Mutations in a minibinder directed at a Rhizobium receiver domain

The target is a response regulator receiver domain-containing protein from Rhizobium. Its sequence, which may cover only one domain of the protein, is: MSEVAKLDGKKILIVEDEFFLAVDTAQSLEDAGAHVLGPCGNKDEALRILAEHSPSAALLDINLGDGSDFTVAEALAVRGIPFVFMTGYDLELIPPQFAGVARLQKPMRLRQIVDALETII

The site comprises target residues Phe19, Phe20, Val23, Asp24, Ala26, Gln27, Glu30 and Glu45 on helices, Val36 on a strand, and Glu18, Gly38 and Pro39 in loops. The 89-residue minibinder faces it with its second and third helices and nearby loops. The starting design is: SSLEEEVRRQVGALKDPEAIEFMIELVKSTVILAKFKPGSSPESVAEEFIERAKKDKAFKRNAELRRYLNNPKLREEIKDFIVRVLRRQ

Predicted complex (target, then binder):
Amino acid sequence: MSEVAKLDGKKILIVEDEFFLAVDTAQSLEDAGAHVLGPCGNKDEALRILAEHSPSAALLDINLGDGSDFTVAEALAVRGIPFVFMTGYDLELIPPQFAGVARLQKPMRLRQIVDALETII
Amino acid sequence: SSLEEEVRRQVGALKDPEAIEFMIELVKSTVILAKFKPGSSPESVAEEFIERAKKDKAFKRNAELRRYLNNPKLREEIKDFIVRVLRRQ
């Protein structure tokens, strides 16, 4: 199946503070048929979206500002929403409760994002 | 495209081609962002995008961009331009 059809109708939350990357990712996922929630650049906006919507999955940057805040990941887990971490160049400490969560290293290609999301949905 | 030409005219104070390209991408990406925020005013979308763009590595490395977007008058002028672009979408 083509990449365009894999996420049709799925609601994907994007939480990423690098703005051009967030917008490019959102547009790419919409072109692949997804409905994007956000894109948002901070935890407060992400939590507001989760209070009003139930995403099918999320793309979550590990480094939202200081790189040690897993509040959004915890909120996703409590709600049973699967997610993928987006990681930078450096190794980052991930709490053991999230050790099994898939990780995509930036920069990411659309195919990598779509494949990771399809796997967890 | 005519939007790129409009942006080039709007930011005529910028000389560095990388700074000009940053501003073109800033405006284009704001138009895209607005599609994801249908309940938000054009003013709030433009404000959010400008503030998030200032965190970009290319912005931080470019002194001309910093002078431009940290200047309150020029920041207000580009924000007003972005609002006008968004309202005609």

All structures and binding outcomes described here are computed, not measured. Each candidate is made from, and compared with, the best design so far, called the parent sequence. Mutations always refer to the binder.

The first candidate, D56Y, replaces a binder loop aspartate that rests against target Phe20. Carrying D56Y, the modelled complex appears less stable than that of the parent sequence. The tyrosine has no reliably predicted placement, so the contacts offer no firm explanation. Asp56 stays.

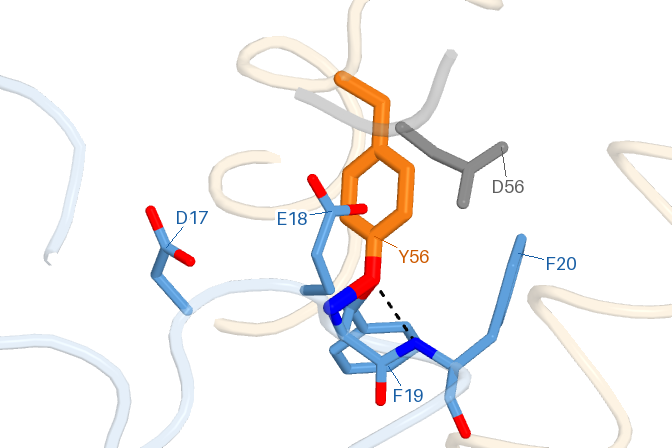
D56Y near target Asp17, Glu18, Phe19 and Phe20, with the old side chain in gray, the new one in orange and target residues in blue. Only one of the repeated predictions is pictured each time, with dashes for its possible hydrogen bonds; the text follows the consensus of the predictions, so the two can differ.

S29H changes a serine on the binder's second helix that touches target Phe20 and Val23. The variant's predicted affinity rises far above that of the parent sequence. His29 keeps both contacts, reaches target Phe19 and forms a hydrogen bond with target Asp24, while binder Phe36 picks up target Gln27. Histidine probably suits this spot because its ring can cover hydrophobic surface while a ring nitrogen pairs with the neighbouring acid. S29H enters the parent sequence.

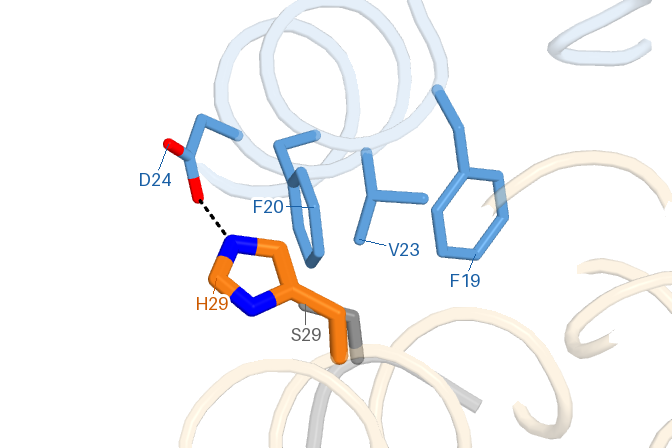
S29H with target Phe19, Phe20, Val23 and Asp24.

E25D shortens a glutamate on the same helix that lies against target Phe20. The prediction for this candidate is essentially no change in binding. Asp25 still touches Phe20, and binder Ala53 gains contact with that ring as His29 loses target Phe19. Side-chain length seems to matter little here, and Glu25 is retained.

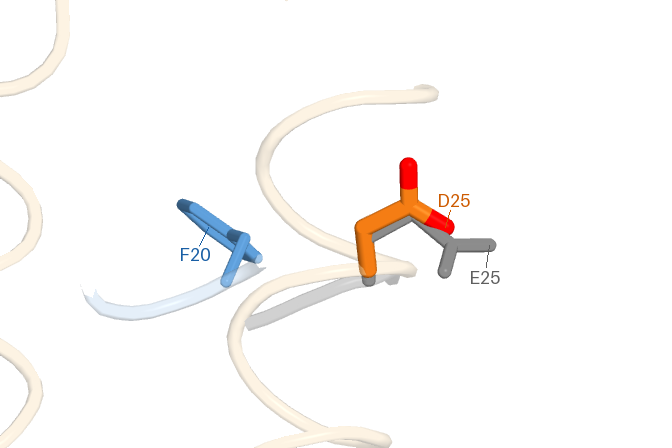
E25D beside target Phe20.

The next candidate combines F36I and F49Y. Binder Phe36 covers target Ala26, Gln27, Glu30, Val36 and Pro39, whereas Phe49, on the third helix, makes no consistent target contact in this parent. With both mutations, the modelled complex seems more loosely bound. Ile36 holds only Ala26 and Glu30, and Tyr49 meets target Phe19. Binder Arg52 gains contacts at target Pro39 and Cys40, but Leu33 and Asp56 lose target Phe19 and Phe20, respectively. Isoleucine may be too short to span the patch, although the two effects cannot be separated. Neither mutation is kept.

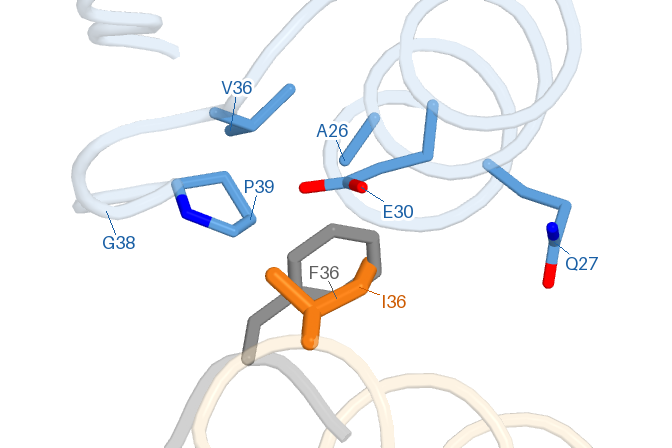
F36I with target Ala26, Gln27, Glu30, Val36, Gly38 and Pro39.

D56N turns the loop aspartate lying on target Phe20 into its neutral amide. With D56N, the binder is predicted to grip the target about as well as before. Asn56 stays on Phe20 and adds a hydrogen bond to target Glu18. Such a bond may merely replace one to water, yielding little net gain. The parent sequence is unchanged.

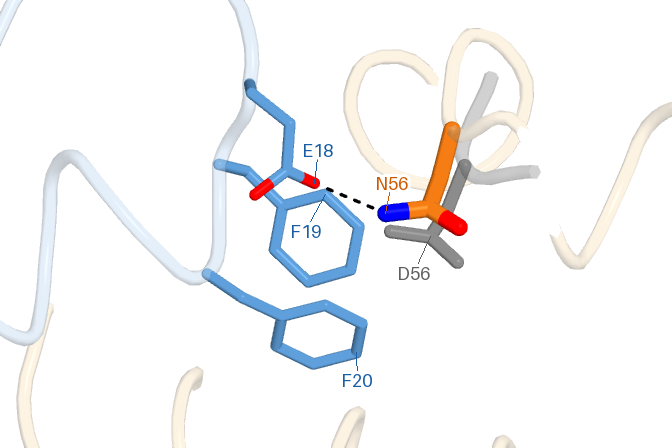
D56N with target Glu18, Phe19 and Phe20.

K37H replaces a binder loop lysine that forms a salt bridge with target Glu45. Carrying K37H, the predicted complex appears far less stable. His37 finds no lasting partner, and binder Phe36 loses target Gln27. Histidine is shorter and mostly uncharged at neutral pH, so the lost charge pair is the likely cause. Lys37 remains.

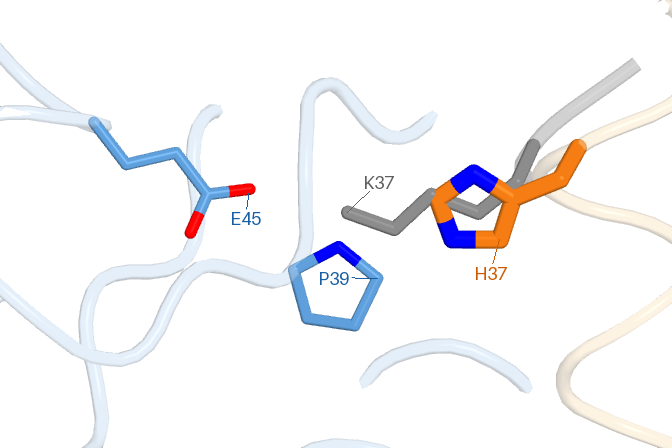
K37H near target Pro39 and Glu45.

L33F and R52A are introduced together. Binder Leu33 sits against target Phe19, Val23 and Pro39, while Arg52 touches Phe19 and donates a hydrogen bond to the backbone of target Glu16. The variant's computed affinity rises above that of the parent sequence. Phe33 keeps the leucine's partners, and Ala52 still touches Phe19 without the hydrogen bond. Binder Glu48 now meets target Phe19 and Phe49 meets target Val23, while His29 loses Phe19 and Phe36 loses target Gln27. A better-filled hydrophobic patch and the removal of a long, flexible side chain are both plausible causes. Both mutations are carried forward.

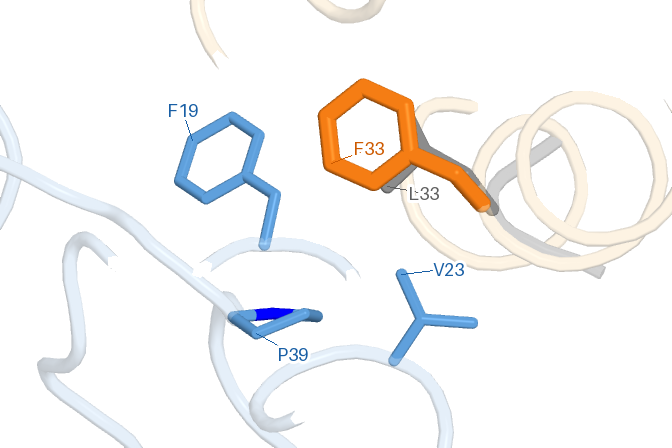
L33F with target Phe19, Val23 and Pro39.

K55Y alters a third-helix lysine that only grazes target Asp17. The prediction is a regression from the parent sequence. Tyr55 makes no stable contact. Although binder His29 packs against target Asp24, Phe33 loses target Phe19 and Pro39, and Asp56 loses target Phe20. The cost may come from this looser packing or from removing a positive charge near an acid. K55Y is discarded.

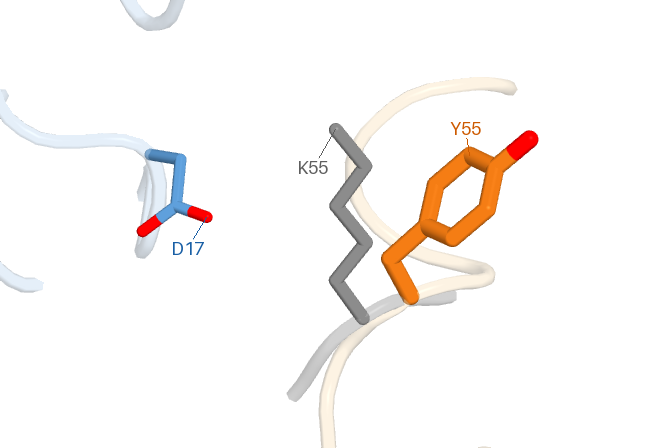
K55Y near target Asp17.

E25R reverses the charge of binder Glu25, which in this parent just brushes target Phe20. With E25R, the modelled complex seems just as tightly bound. Arg25 and binder Ala53 both lie against Phe20, and His29 packs against target Asp24. Since glutamate, aspartate and arginine perform alike, position 25 is probably a tolerant rim position. The parent sequence keeps Glu25.

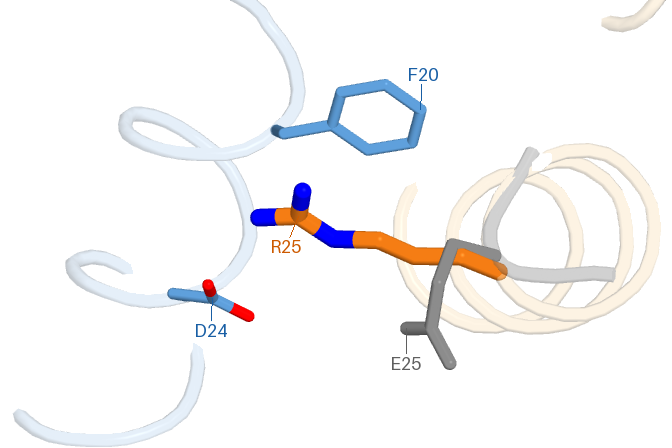
E25R with target Phe20 and Asp24.

L26Q substitutes glutamine for a second-helix leucine that contacts target Phe20. With L26Q, the binder is expected to grip the target far worse. Gln26 touches both target Phe19 and Phe20, and binder Glu25 and His29 also gain contacts there, but Glu48 and Phe49 come away from Phe19. A polar amide among aromatic rings probably sheds water without compensation, whatever extra surface it touches. Leu26 is retained.

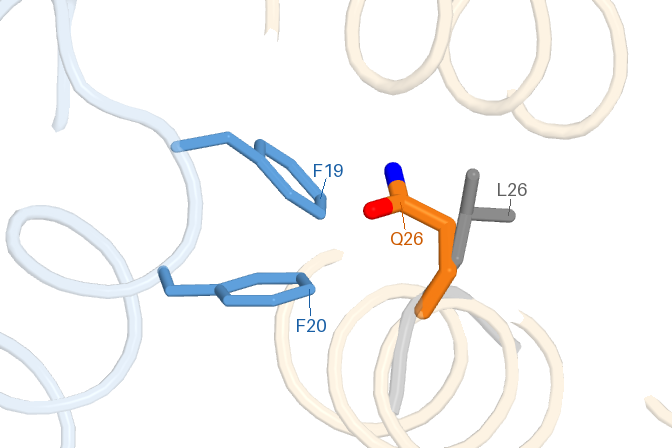
L26Q with target Phe19 and Phe20.

I32F enlarges a second-helix isoleucine seated on target Val23 and Gln27. Carrying I32F, the computed complex appears much less stable. Phe32 only skims those residues, binder Phe33 and Glu48 lose target Phe19, and Phe36 loses target Val36. The rigid ring apparently fits poorly where the branched side chain sat, and disturbs its neighbours. The mutation is dropped.

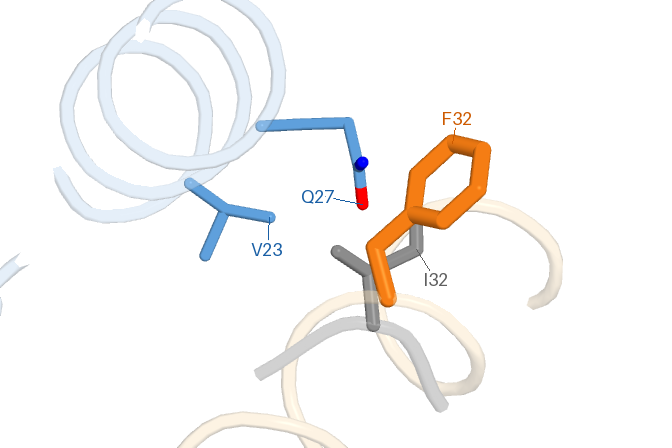
I32F with target Val23 and Gln27.

E48W and F49Y change adjacent residues of the third helix. Binder Glu48 touches target Phe19 and lies near the like-charged target Glu45, and Phe49 contacts target Phe19, Phe20 and Val23. The variant's predicted affinity sinks below that of the parent sequence. Trp48 keeps Phe19, Tyr49 keeps both rings but loses Val23, and His29 packs against target Asp24. Any benefit from removing the charge repulsion may be outweighed by added bulk, but neither mutation is isolated. Both are set aside.

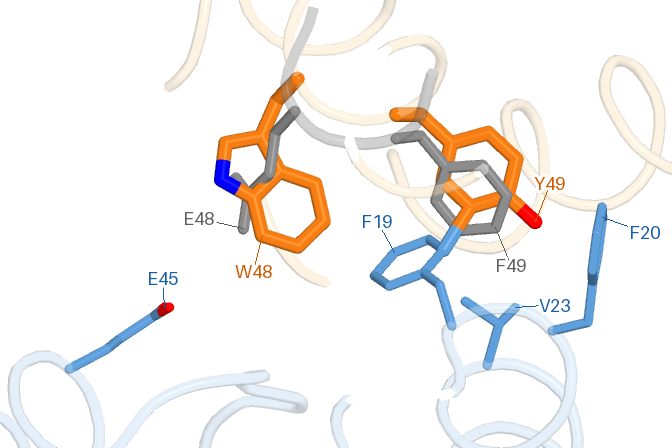
E48W and F49Y with target Phe19, Phe20, Val23 and Glu45.

Another candidate pairs I32K with E48M, replacing the isoleucine on target Val23 and Gln27 and the glutamate near target Phe19 and Glu45. The prediction is a large regression. Lys32 touches Val23 and forms a salt bridge with target Asp24, but leaves Gln27. Met48 has no persistent contact, and binder Asp56 loses target Phe20. The new charge pair seems a poor trade for the isoleucine's fit, in keeping with I32F, though E48M may share the cost. The parent sequence stands.

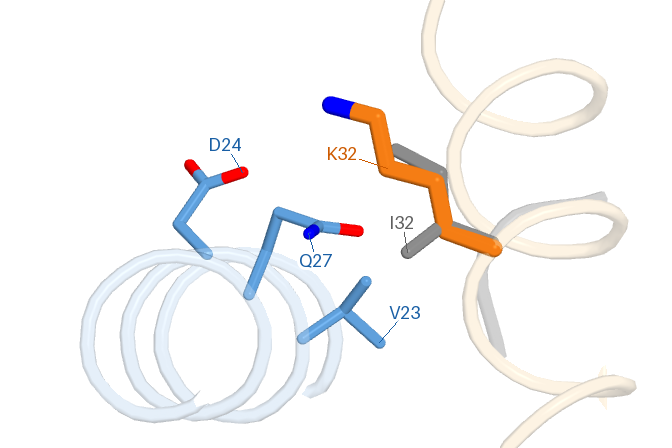
I32K with target Val23, Asp24 and Gln27.

F33K puts a lysine in place of the binder ring that covers target Phe19, Val23 and Pro39. With F33K, the modelled complex seems far more loosely bound. Lys33 keeps Val23 and Pro39 and donates a hydrogen bond to the Pro39 backbone, but no longer reaches Phe19. Binder His29 regains Phe19, while Glu48 loses it and Phe49 loses target Phe20. One hydrogen bond probably cannot pay for placing a charge in this hydrophobic patch. Phe33 stays.

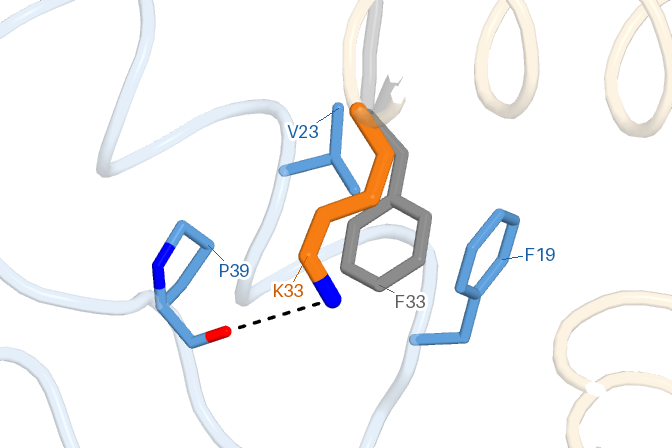
F33K with target Phe19, Val23 and Pro39.

F49W enlarges the third-helix ring that contacts target Phe19, Phe20 and Val23. With F49W, the binder is predicted to grip the target much worse. Trp49 keeps the same partners, but binder Phe33 loses target Phe19 and Pro39, and Glu48 loses Phe19. The indole likely crowds the space around Phe19 at its neighbours' expense. It is not adopted.

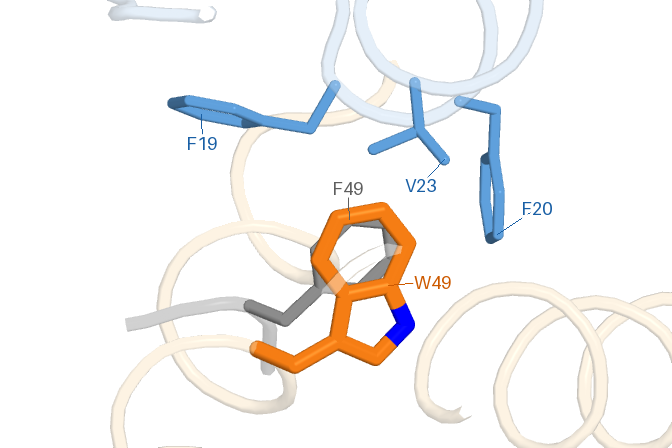
F49W with target Phe19, Phe20 and Val23.

F49G and D56N together remove the binder ring lying on target Phe19, Phe20 and Val23 and neutralise the aspartate on Phe20. Carrying both, the predicted complex appears more stable. Gly49 scarcely reaches Phe19, and Asn56 forms a hydrogen bond with target Glu18 while leaving Phe20. Binder Glu25 settles on Phe20, and Glu48 loses Phe19. The contacts alone do not explain the gain. D56N made no difference in an earlier parent, which hints at relief of crowding at position 49, but F49G is never tested alone. Both mutations join the parent sequence.

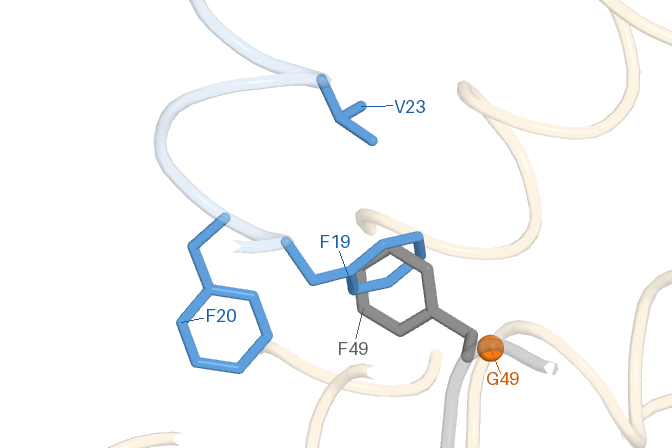
F49G with target Phe19, Phe20 and Val23.

T30W and G49S enlarge binder residues on the second and third helices, each in only marginal contact with target Phe19. The variant's computed affinity falls below that of the parent sequence. Trp30 remains marginal, while Ser49 and binder Leu26 now pack against Phe19. These added contacts do not account for the decline, which could reflect a poorly accommodated tryptophan, the serine hydroxyl or both. Neither is kept.

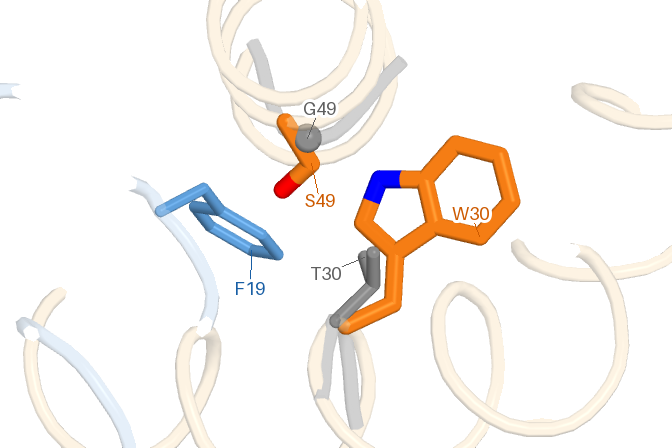
T30W and G49S near target Phe19.

F22H and F33Y make two second-helix rings more polar. Binder Phe22 lies on target Phe20, and Phe33 on target Phe19, Val23 and Pro39. The prediction is about the same binding as for the parent sequence. His22 has no regular target contact, whereas Tyr33 preserves the phenylalanine's partners. Binder Lys35 gains a salt bridge with target Glu30, Lys37 bonds to the Pro39 backbone, and Asn56 returns to Phe20 as Glu25 leaves it. Both changes may be tolerated, or their effects may cancel. The parent sequence is retained.

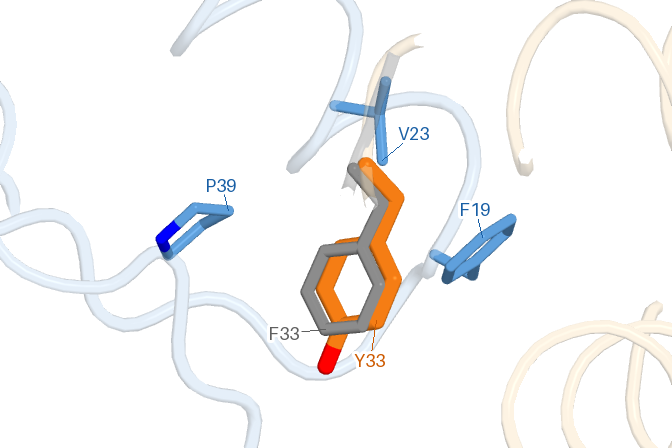
F33Y with target Phe19, Val23 and Pro39.

The best design overall carries S29H, L33F, F49G, R52A and D56N. It is predicted to bind far better than the starting design, with a confidently modelled interface. Its sequence is: SSLEEEVRRQVGALKDPEAIEFMIELVKHTVIFAKFKPGSSPESVAEEGIEAAKKNKAFKRNAELRRYLNNPKLREEIKDFIVRVLRRQ

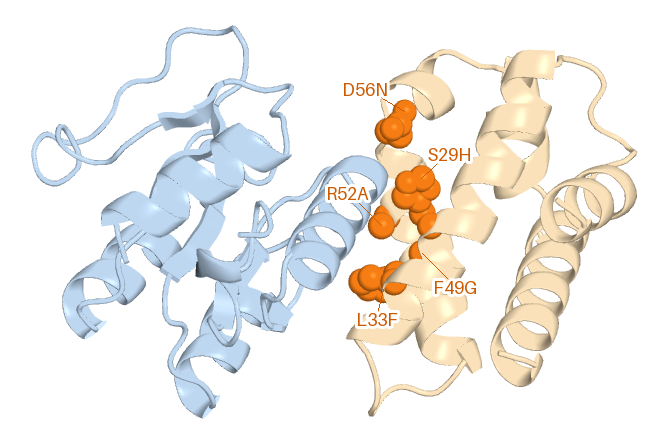
The final complex, with the target in pale blue, the binder in pale orange and side chains that differ from the start as orange spheres.

The predictions favor a binder whose second helix closely covers the hydrophobic surface formed by target Phe19, Phe20, Val23 and Pro39. That means leucine at binder position 26, a compact branched isoleucine at 32, and an uncharged hydrophobic side chain at 33, phenylalanine in the best design. Phe36 appears to extend the cover toward target Ala26, Glu30 and Val36, though it is only tested in combination. The favored polar anchors are His29, which both packs and bonds to target Asp24, and Lys37, paired with target Glu45. On the third helix, the best design has small residues at 49 and 52, each introduced alongside another mutation, and retains Lys55. Position 25 accepts either charge, and position 56 accepts aspartate or asparagine.

The predictions disfavor glutamine at 26, lysine at 33, loss of the charge at 37, and large aromatic replacements at 32, 49, 55 or 56. On this target, a new hydrogen bond or salt bridge is not expected to make up for disturbed hydrophobic packing.